User: The target is a phosphotyrosine protein phosphatase I domain-containing protein: MIKGTRNQLGNVSNRFQTNTKRILAVCSAGLLRSPTTANVLHKEFGFNTRACGSCKEFALIPISEALILWADEIVFVNHDNWFDLDEEEQNLIRDSEITVRILDIPDEHCWGEPDLEKEILSQWKSNKAATNL

The starting minibinder is: NPMDEFIKQLIERFKNREPMSDEEFEKRLKEVIKITGGTLEEFKDKLLEQLEQYPELLEFFKRYILQ

In silico complex, binder last:
Amino acid sequence: MIKGTRNQLGNVSNRFQTNTKRILAVCSAGLLRSPTTANVLHKEFGFNTRACGSCKEFALIPISEALILWADEIVFVNHDNWFDLDEEEQNLIRDSEITVRILDIPDEHCWGEPDLEKEILSQWKSNKAATNL
Amino acid sequence: NPMDEFIKQLIERFKNREPMSDEEFEKRLKEVIKITGGTLEEFKDKLLEQLEQYPELLEFFKRYILQ
Repeated sequence: MIKGTRNQLGNVSNRFQTNTKRILAVCSAGLLRSPTTANVLHKEFGFNTRACGSCKEFALIPISEALILWADEIVFVNHDNWFDLDEEEQNLIRDSEITVRILDIPDEHCWGEPDLEKEILSQWKSNKAATNL
Repeated sequence: NPMDEFIKQLIERFKNREPMSDEEFEKRLKEVIKITGGTLEEFKDKLLEQLEQYPELLEFFKRYILQ
């Protein structure tokens, strides 16, 4: 039996290899909550995840039009992160048929805390996609 | 150097699985940049340089934080 998955056979050159859902996680600085969200969703479900920050001035990787258009779903760890976006970015998200989830994760957890990872996962699973941004 | 000290503290917090909150990070980074006259890009470059000693931490930062 010849092994036939496109990812295994053409891992570096086959542009048809992946239909993995792309999820962009967003917090303020891109330091704690969104990297944790991206990592947890990748580990638990195999999604293709990236993280960024909504505070353009000091985010380590600021949210951008390119990141928005890359995503199939954007997860904001808090409502404040959605409101940090300018009107043009918000309109781009609304107009691009991107699924949006808004969690309620406080900015007080330590990295690597099992409770942070569990809380993110719990909220993501129970959260409905936002429809009236 | 205040920027080198801040980076050292940030890395130590990650090594101990106690990274700072986004609010604390933004506040301290603003202060350090103001004091040193530095830039966010200088901060990122110095952070990557110091992270080379810690390969697993470097890989996580490259993937999710500094890409």

Where do they meet?

Expert: The site spans the target's Cys27–Arg33 segment, the helix bearing Pro35 and Asn39, and loops around Phe58 and Trp111. Every structure and every gain, loss or tie here is a computational estimate, not a measurement.

User: With the starting binder as the reference, does p.Phe60Ile compromise binding?

Expert: Yes, severely, by prediction. In binder helix 4, Phe60 rests against target Pro35, Asn39 and Trp111. Isoleucine yields no reliable pose, suggesting this patch needs a broad ring.

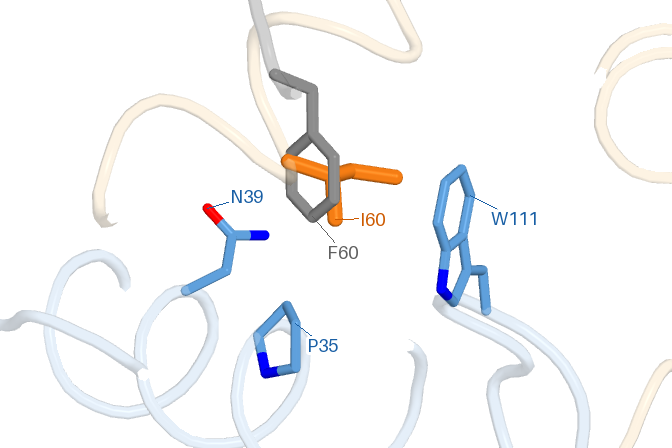
Binder p.Phe60Ile near target Pro35, Asn39 and Trp111, with the old side chain gray, the new orange and target residues blue. These views use one predicted model apiece and draw its polar contacts as dashes; the text follows the consensus of the predictions, so the two can differ.

User: What happens with p.Phe25Asp + p.Lys44Tyr?

Expert: Predicted binding gets much weaker, with no dependable pose. Phe25 in helix 2 covers target Ala29, Leu31 and Leu60, while Lys44 in helix 3 hydrogen-bonds to that Leu60's backbone. Burying aspartate there is probably costly, but either substitution could be responsible.

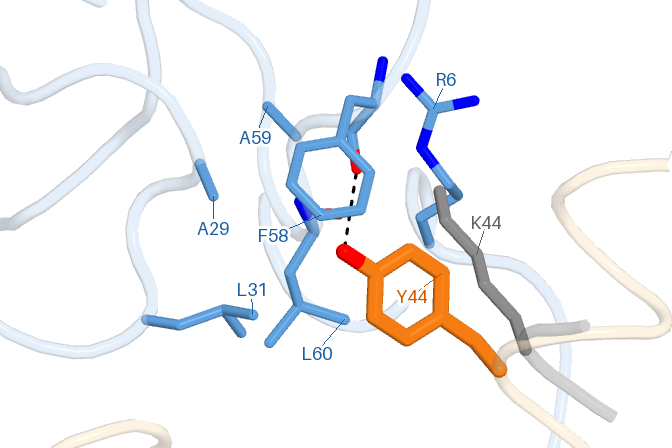
p.Lys44Tyr near target Phe58, Ala59 and Leu60.

User: Should p.Glu18Gln be avoided?

Expert: No, it boosts predicted binding and enters the reference. This loop position only grazes target Cys110 either way, so contacts don't explain the gain. Removing negative charge near target Asp107 and Glu108 might help.

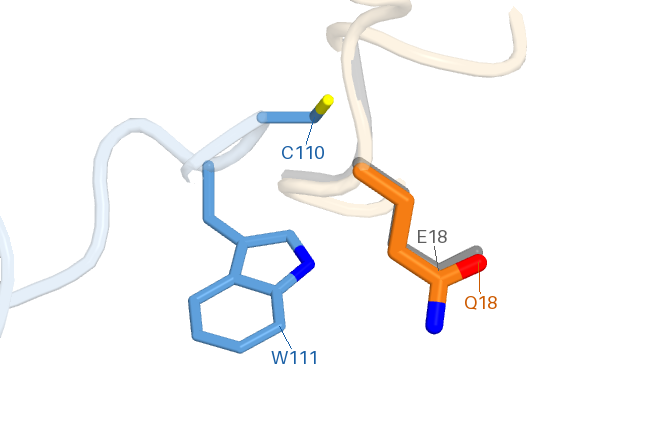
p.Glu18Gln near target Cys110 and Trp111.

User: Does p.Leu29Phe + p.Leu66Phe compromise binding?

Expert: Yes, the predicted loss is large. Position 29 in helix 2 still meets target Phe58, and tail position 66 remains peripheral. However, binder Glu26 loses its hydrogen bonds to target Ser28 and Ala29, so the added bulk may shift the fit.

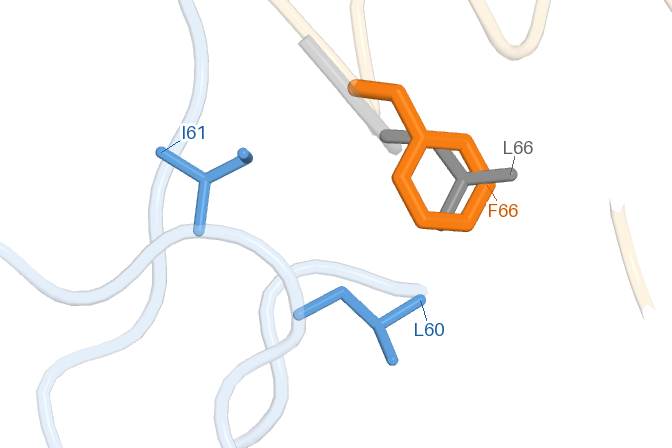
p.Leu66Phe near target Leu60 and Ile61.

User: What if we go with p.Arg17Phe + p.Tyr54His?

Expert: Modelled binding weakens sharply. Loop residue 17 goes from brushing target Trp111 to packing against it, while loop residue 54 has no steady contact either way. Binder Leu10 leaves target Leu31, and binder Tyr64 loses its hydrogen bond to target Asn39.

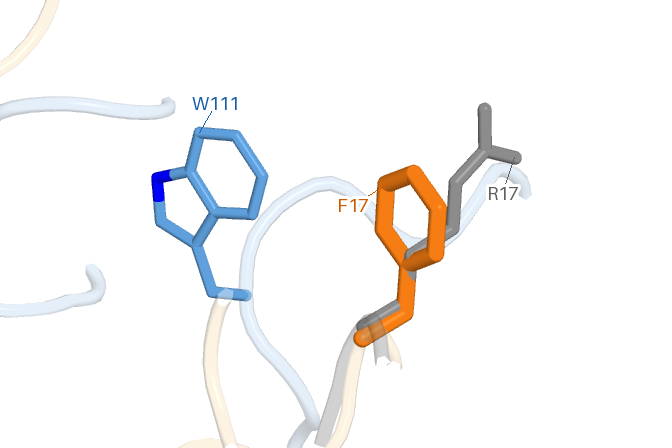
p.Arg17Phe beside target Trp111.

User: Should we avoid p.Asp22Glu + p.Glu26Ile?

Expert: No, predicted binding rises greatly, and both helix 2 substitutions are carried forward. Glu22 keeps aspartate's salt bridge to target Arg33, and its backbone partners shift from target Ser28 and Ala29 to Ala29, Gly30 and Arg33. The longer carboxylate plausibly mimics phosphate in this phosphate-binding loop. Ile26 gives up hydrogen bonds but lies against target Ser28, Ala29, Cys55 and Phe58, a largely nonpolar surface. Neither substitution's share is isolated.

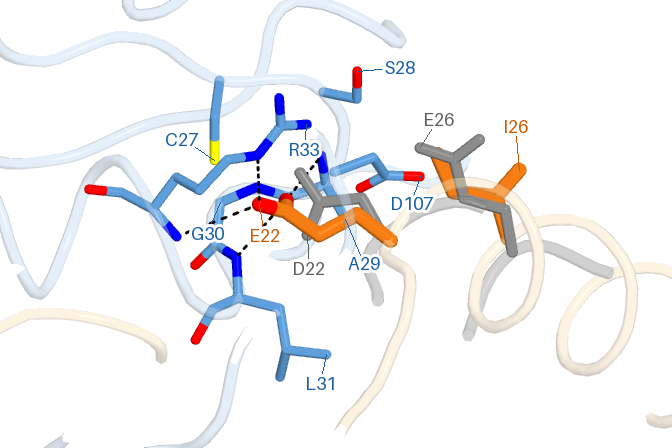
p.Asp22Glu + p.Glu26Ile with target Cys27, Ala29, Gly30 and Arg33.

User: Does p.Leu29Gln + p.Leu66Phe compromise binding?

Expert: Yes, heavily in the prediction, leaving no trustworthy pose. Glutamine replaces a hydrophobic partner of target Phe58, though Phe66, common to both pairings so far, is also suspect.

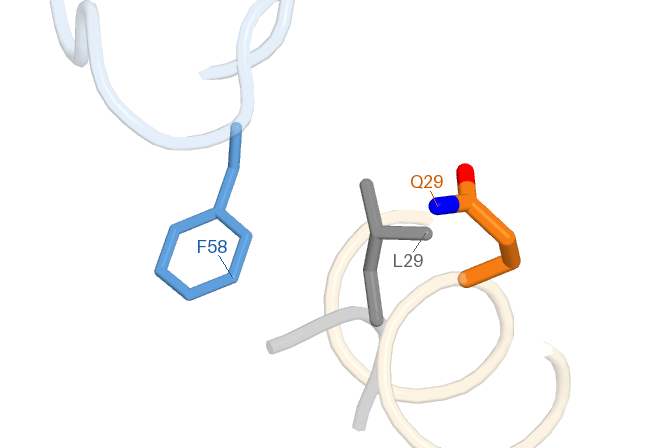
p.Leu29Gln beside target Phe58.

User: What happens with p.Ile65Val?

Expert: Predicted binding is roughly unchanged, so the reference keeps isoleucine. Both residues reach target Leu31, Pro35 and Leu60 from helix 4, suggesting one carbon is dispensable.

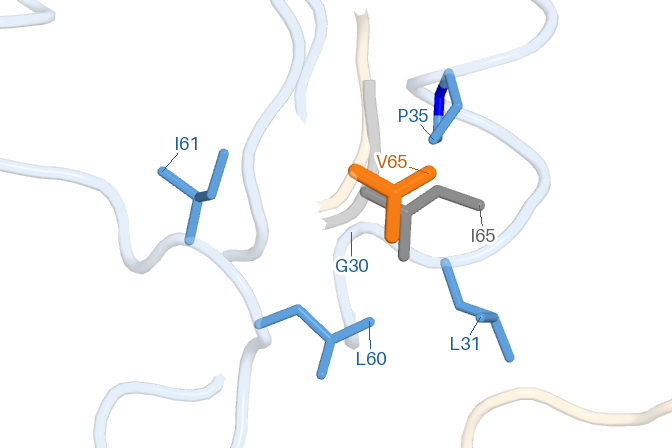
p.Ile65Val among target Leu31, Pro35 and Leu60.

User: Should p.Phe14Met be avoided?

Expert: Yes, predicted binding drops. From helix 1, methionine retains target Leu31 and Trp111 but loses Leu32, and binder Arg17 stops packing against that tryptophan. A rigid ring may support this cluster better.

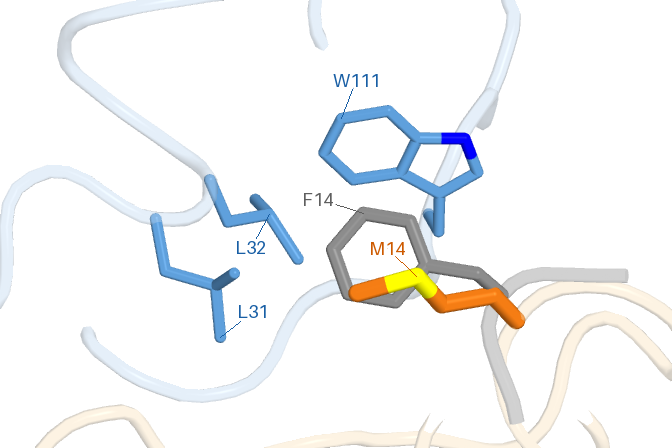
p.Phe14Met with target Leu31, Leu32 and Trp111.

User: Does p.Arg17Pro + p.Leu57Pro compromise binding?

Expert: Yes, it is predicted to. Both positions lose target Trp111, including Arg17's hydrogen bond to its backbone, and Pro17 meets target Cys110 instead. Proline may also distort helix 4 at position 57.

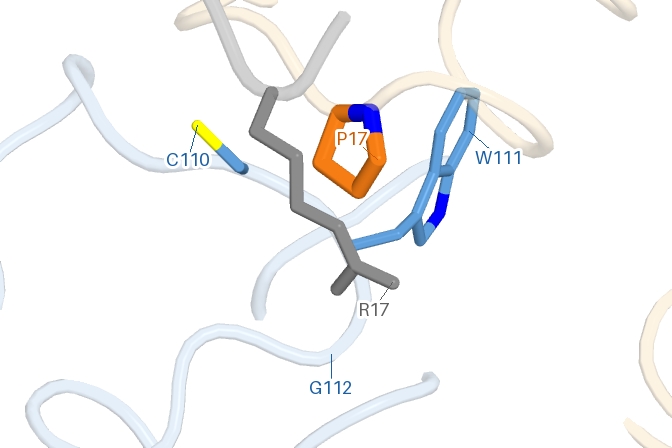
p.Arg17Pro near target Cys110 and Trp111.

User: What does p.Glu56Lys + p.Leu57Phe do?

Expert: Computed binding gets weaker. In helix 4, Phe57 preserves leucine's contact with target Trp111, but Lys56 loses glutamate's, and binder Arg17 lets go too. The tryptophan's surroundings seem easily disturbed.

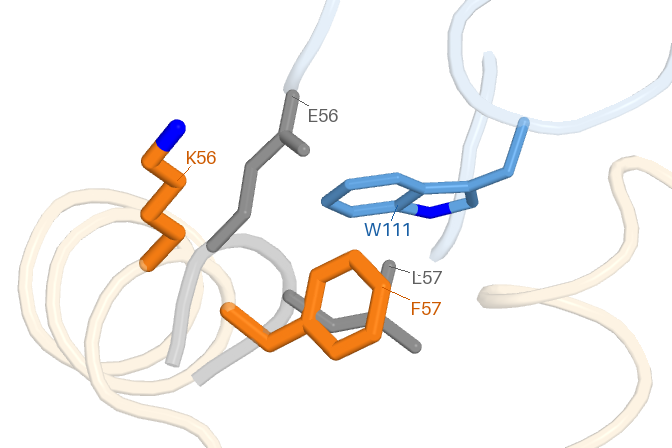
p.Glu56Lys + p.Leu57Phe around target Trp111.

User: Should p.Glu22Leu be avoided?

Expert: Yes, predicted binding plunges, and no convincing pose remains. Leucine can neither pair with target Arg33 nor accept the loop's backbone hydrogen bonds, which points to the carboxylate as an anchor.

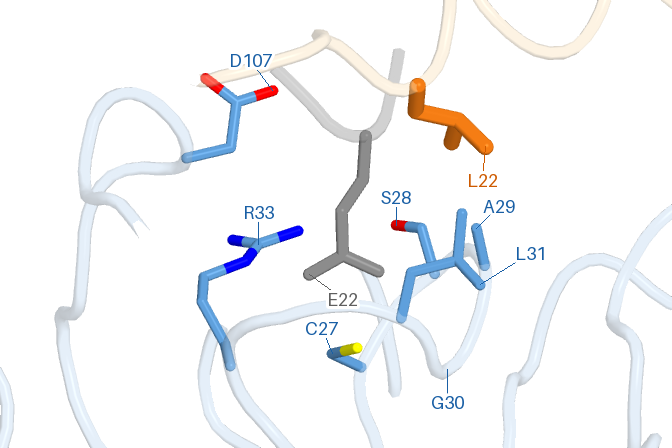
p.Glu22Leu with target Ala29, Gly30 and Arg33.

User: Does p.Lys44Leu + p.Phe60His compromise binding?

Expert: Yes, greatly, as modelled. Leu44 forfeits the hydrogen bond to target Leu60 and hardly reaches it. His60 keeps target Trp111 but loses Pro35 and Asn39, perhaps being too small and polar. Either loss could matter.

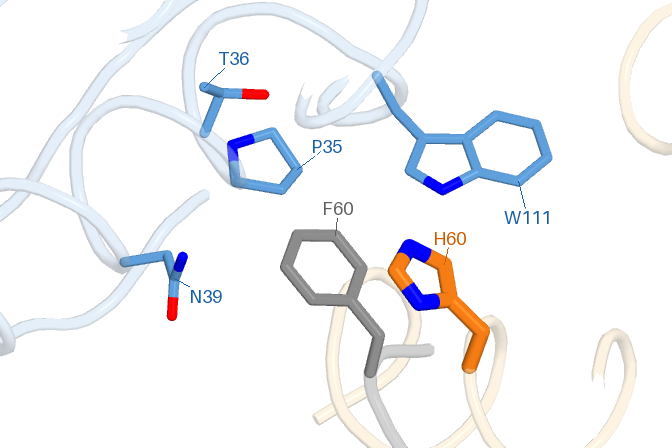
p.Phe60His near target Pro35, Asn39 and Trp111.

User: What happens with p.Leu40Asn + p.Tyr64Ile?

Expert: Predicted binding falls steeply. In helix 3, Asn40 trades packing on target Phe58 for a hydrogen bond to target Ala59's backbone. In helix 4, Ile64 loses tyrosine's hydrogen bond to target Asn39 and turns toward target Leu31 and Leu60. The new contacts apparently don't compensate.

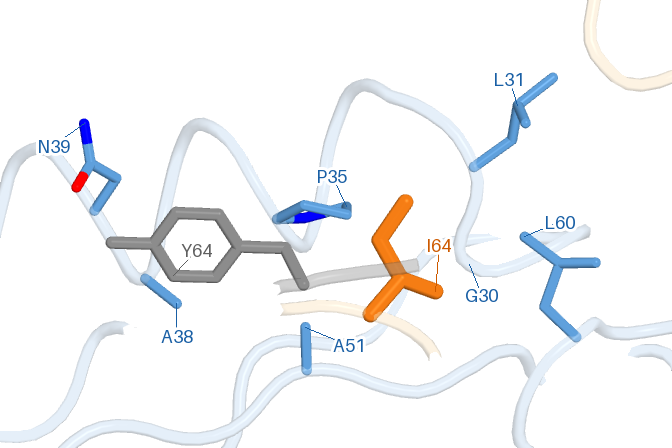
p.Tyr64Ile near target Leu31, Pro35, Asn39 and Leu60.

User: Should we avoid p.Met20Ile + p.Glu41Gln?

Expert: No, predicted binding improves, and both join the reference. Loop residue 20 keeps its backbone hydrogen bond with target His109 but loses target Leu32, while position 41 in helix 3 has no steady contact either way. Contacts leave this gain unexplained.

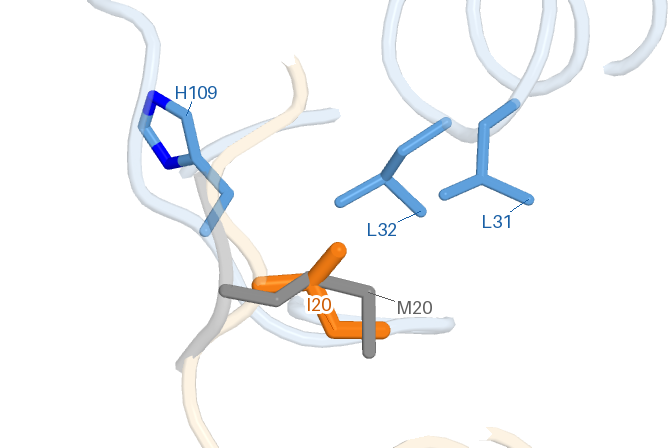
p.Met20Ile near target Leu31, Leu32 and His109.

User: Does p.Glu22Lys + p.Lys30Leu compromise binding?

Expert: Yes, drastically by prediction, with no credible pose. Lys22 would bring positive charge to target Arg33, the likely problem, though replacing helix 2's Lys30 against target Phe58 may contribute.

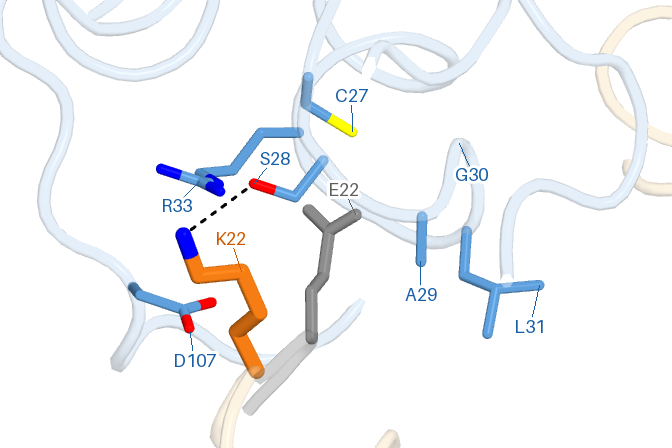
p.Glu22Lys with target Ala29, Gly30 and Arg33.

User: What if we go with p.Pro19Val + p.Leu29Phe?

Expert: Predicted binding stays about level, so the reference stands. Loop residue 19 keeps target Glu108 but loses Cys110, and Phe29 still meets target Phe58. Phenylalanine is tolerated in this setting, adding to suspicion of the earlier Phe66.

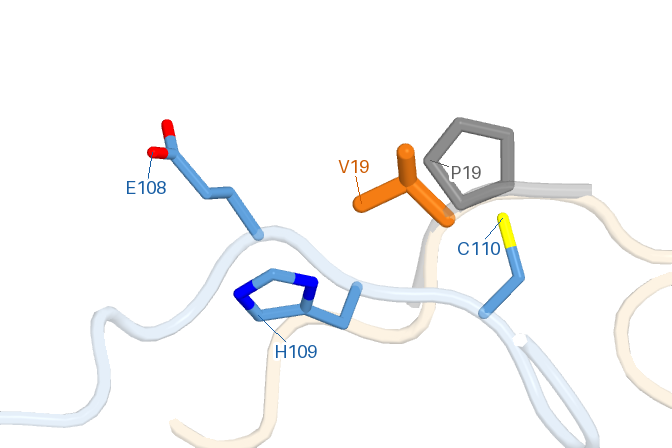
p.Pro19Val near target Glu108, His109 and Cys110.

User: Should p.Gln18Asp + p.Ile20Gln be avoided?

Expert: Yes, expected binding drops. Gln20 keeps the backbone bond with target His109 and gains target Leu32, but binder Pro19 loses target Glu108 and Cys110. Asp18 remains peripheral and restores negative charge, which might be unfavorable, as with Glu18.

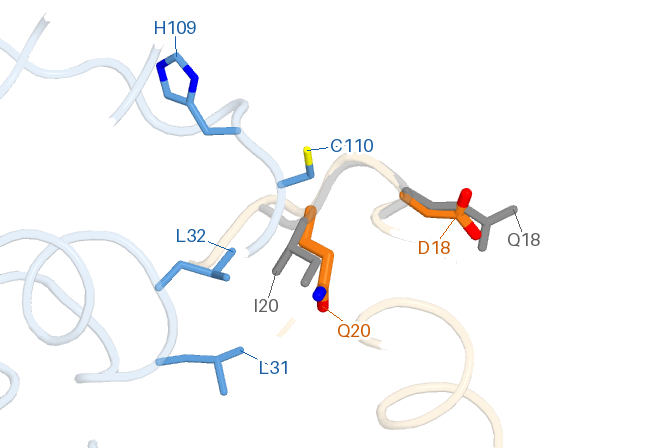
p.Gln18Asp + p.Ile20Gln near target Leu32, His109 and Cys110.

User: Which design is best overall?

Expert: The one carrying p.Glu18Gln + p.Met20Ile + p.Asp22Glu + p.Glu26Ile + p.Glu41Gln, predicted to bind far better than the start: NPMDEFIKQLIERFKNRQPISEEEFIKRLKEVIKITGGTLQEFKDKLLEQLEQYPELLEFFKRYILQ

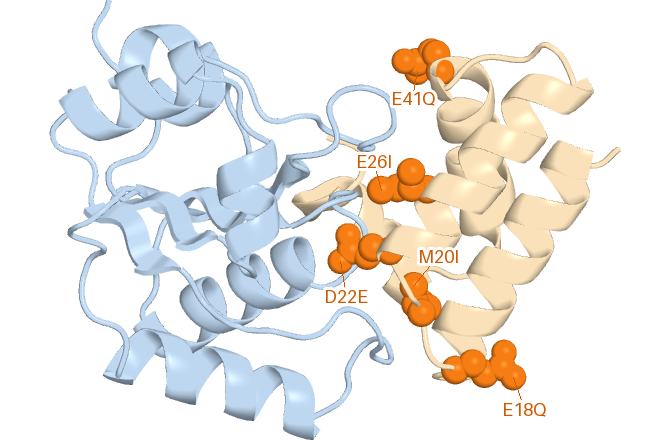
The final complex, with the target pale blue, the binder pale orange and substituted side chains as orange spheres.

User: What does this target want from a binder?

Expert: The predictions favor a carboxylate at binder position 22, facing target Arg33 and the neighboring backbone, best as glutamate alongside Ile26. They favor hydrophobic cover for target Phe58 and Leu60 from binder Phe25, Ile26, Leu29 and Leu40, with Lys44 donating a hydrogen bond. Target Trp111 appears best served by binder Phe14, Arg17, Glu56, Leu57 and Phe60, and the target's Pro35–Asn39 patch by binder Phe60 and Tyr64. Binder position 65 accepts isoleucine or valine, and 18 does better as glutamine than glutamate.

They disfavor losing the charge at binder position 22 or the rings at 14 and 60. Less certainly, since these come only in pairs, they disfavor polar residues at 25, 29 or 40, proline at 17 or 57, replacing Lys44 or Tyr64, and phenylalanine at 66.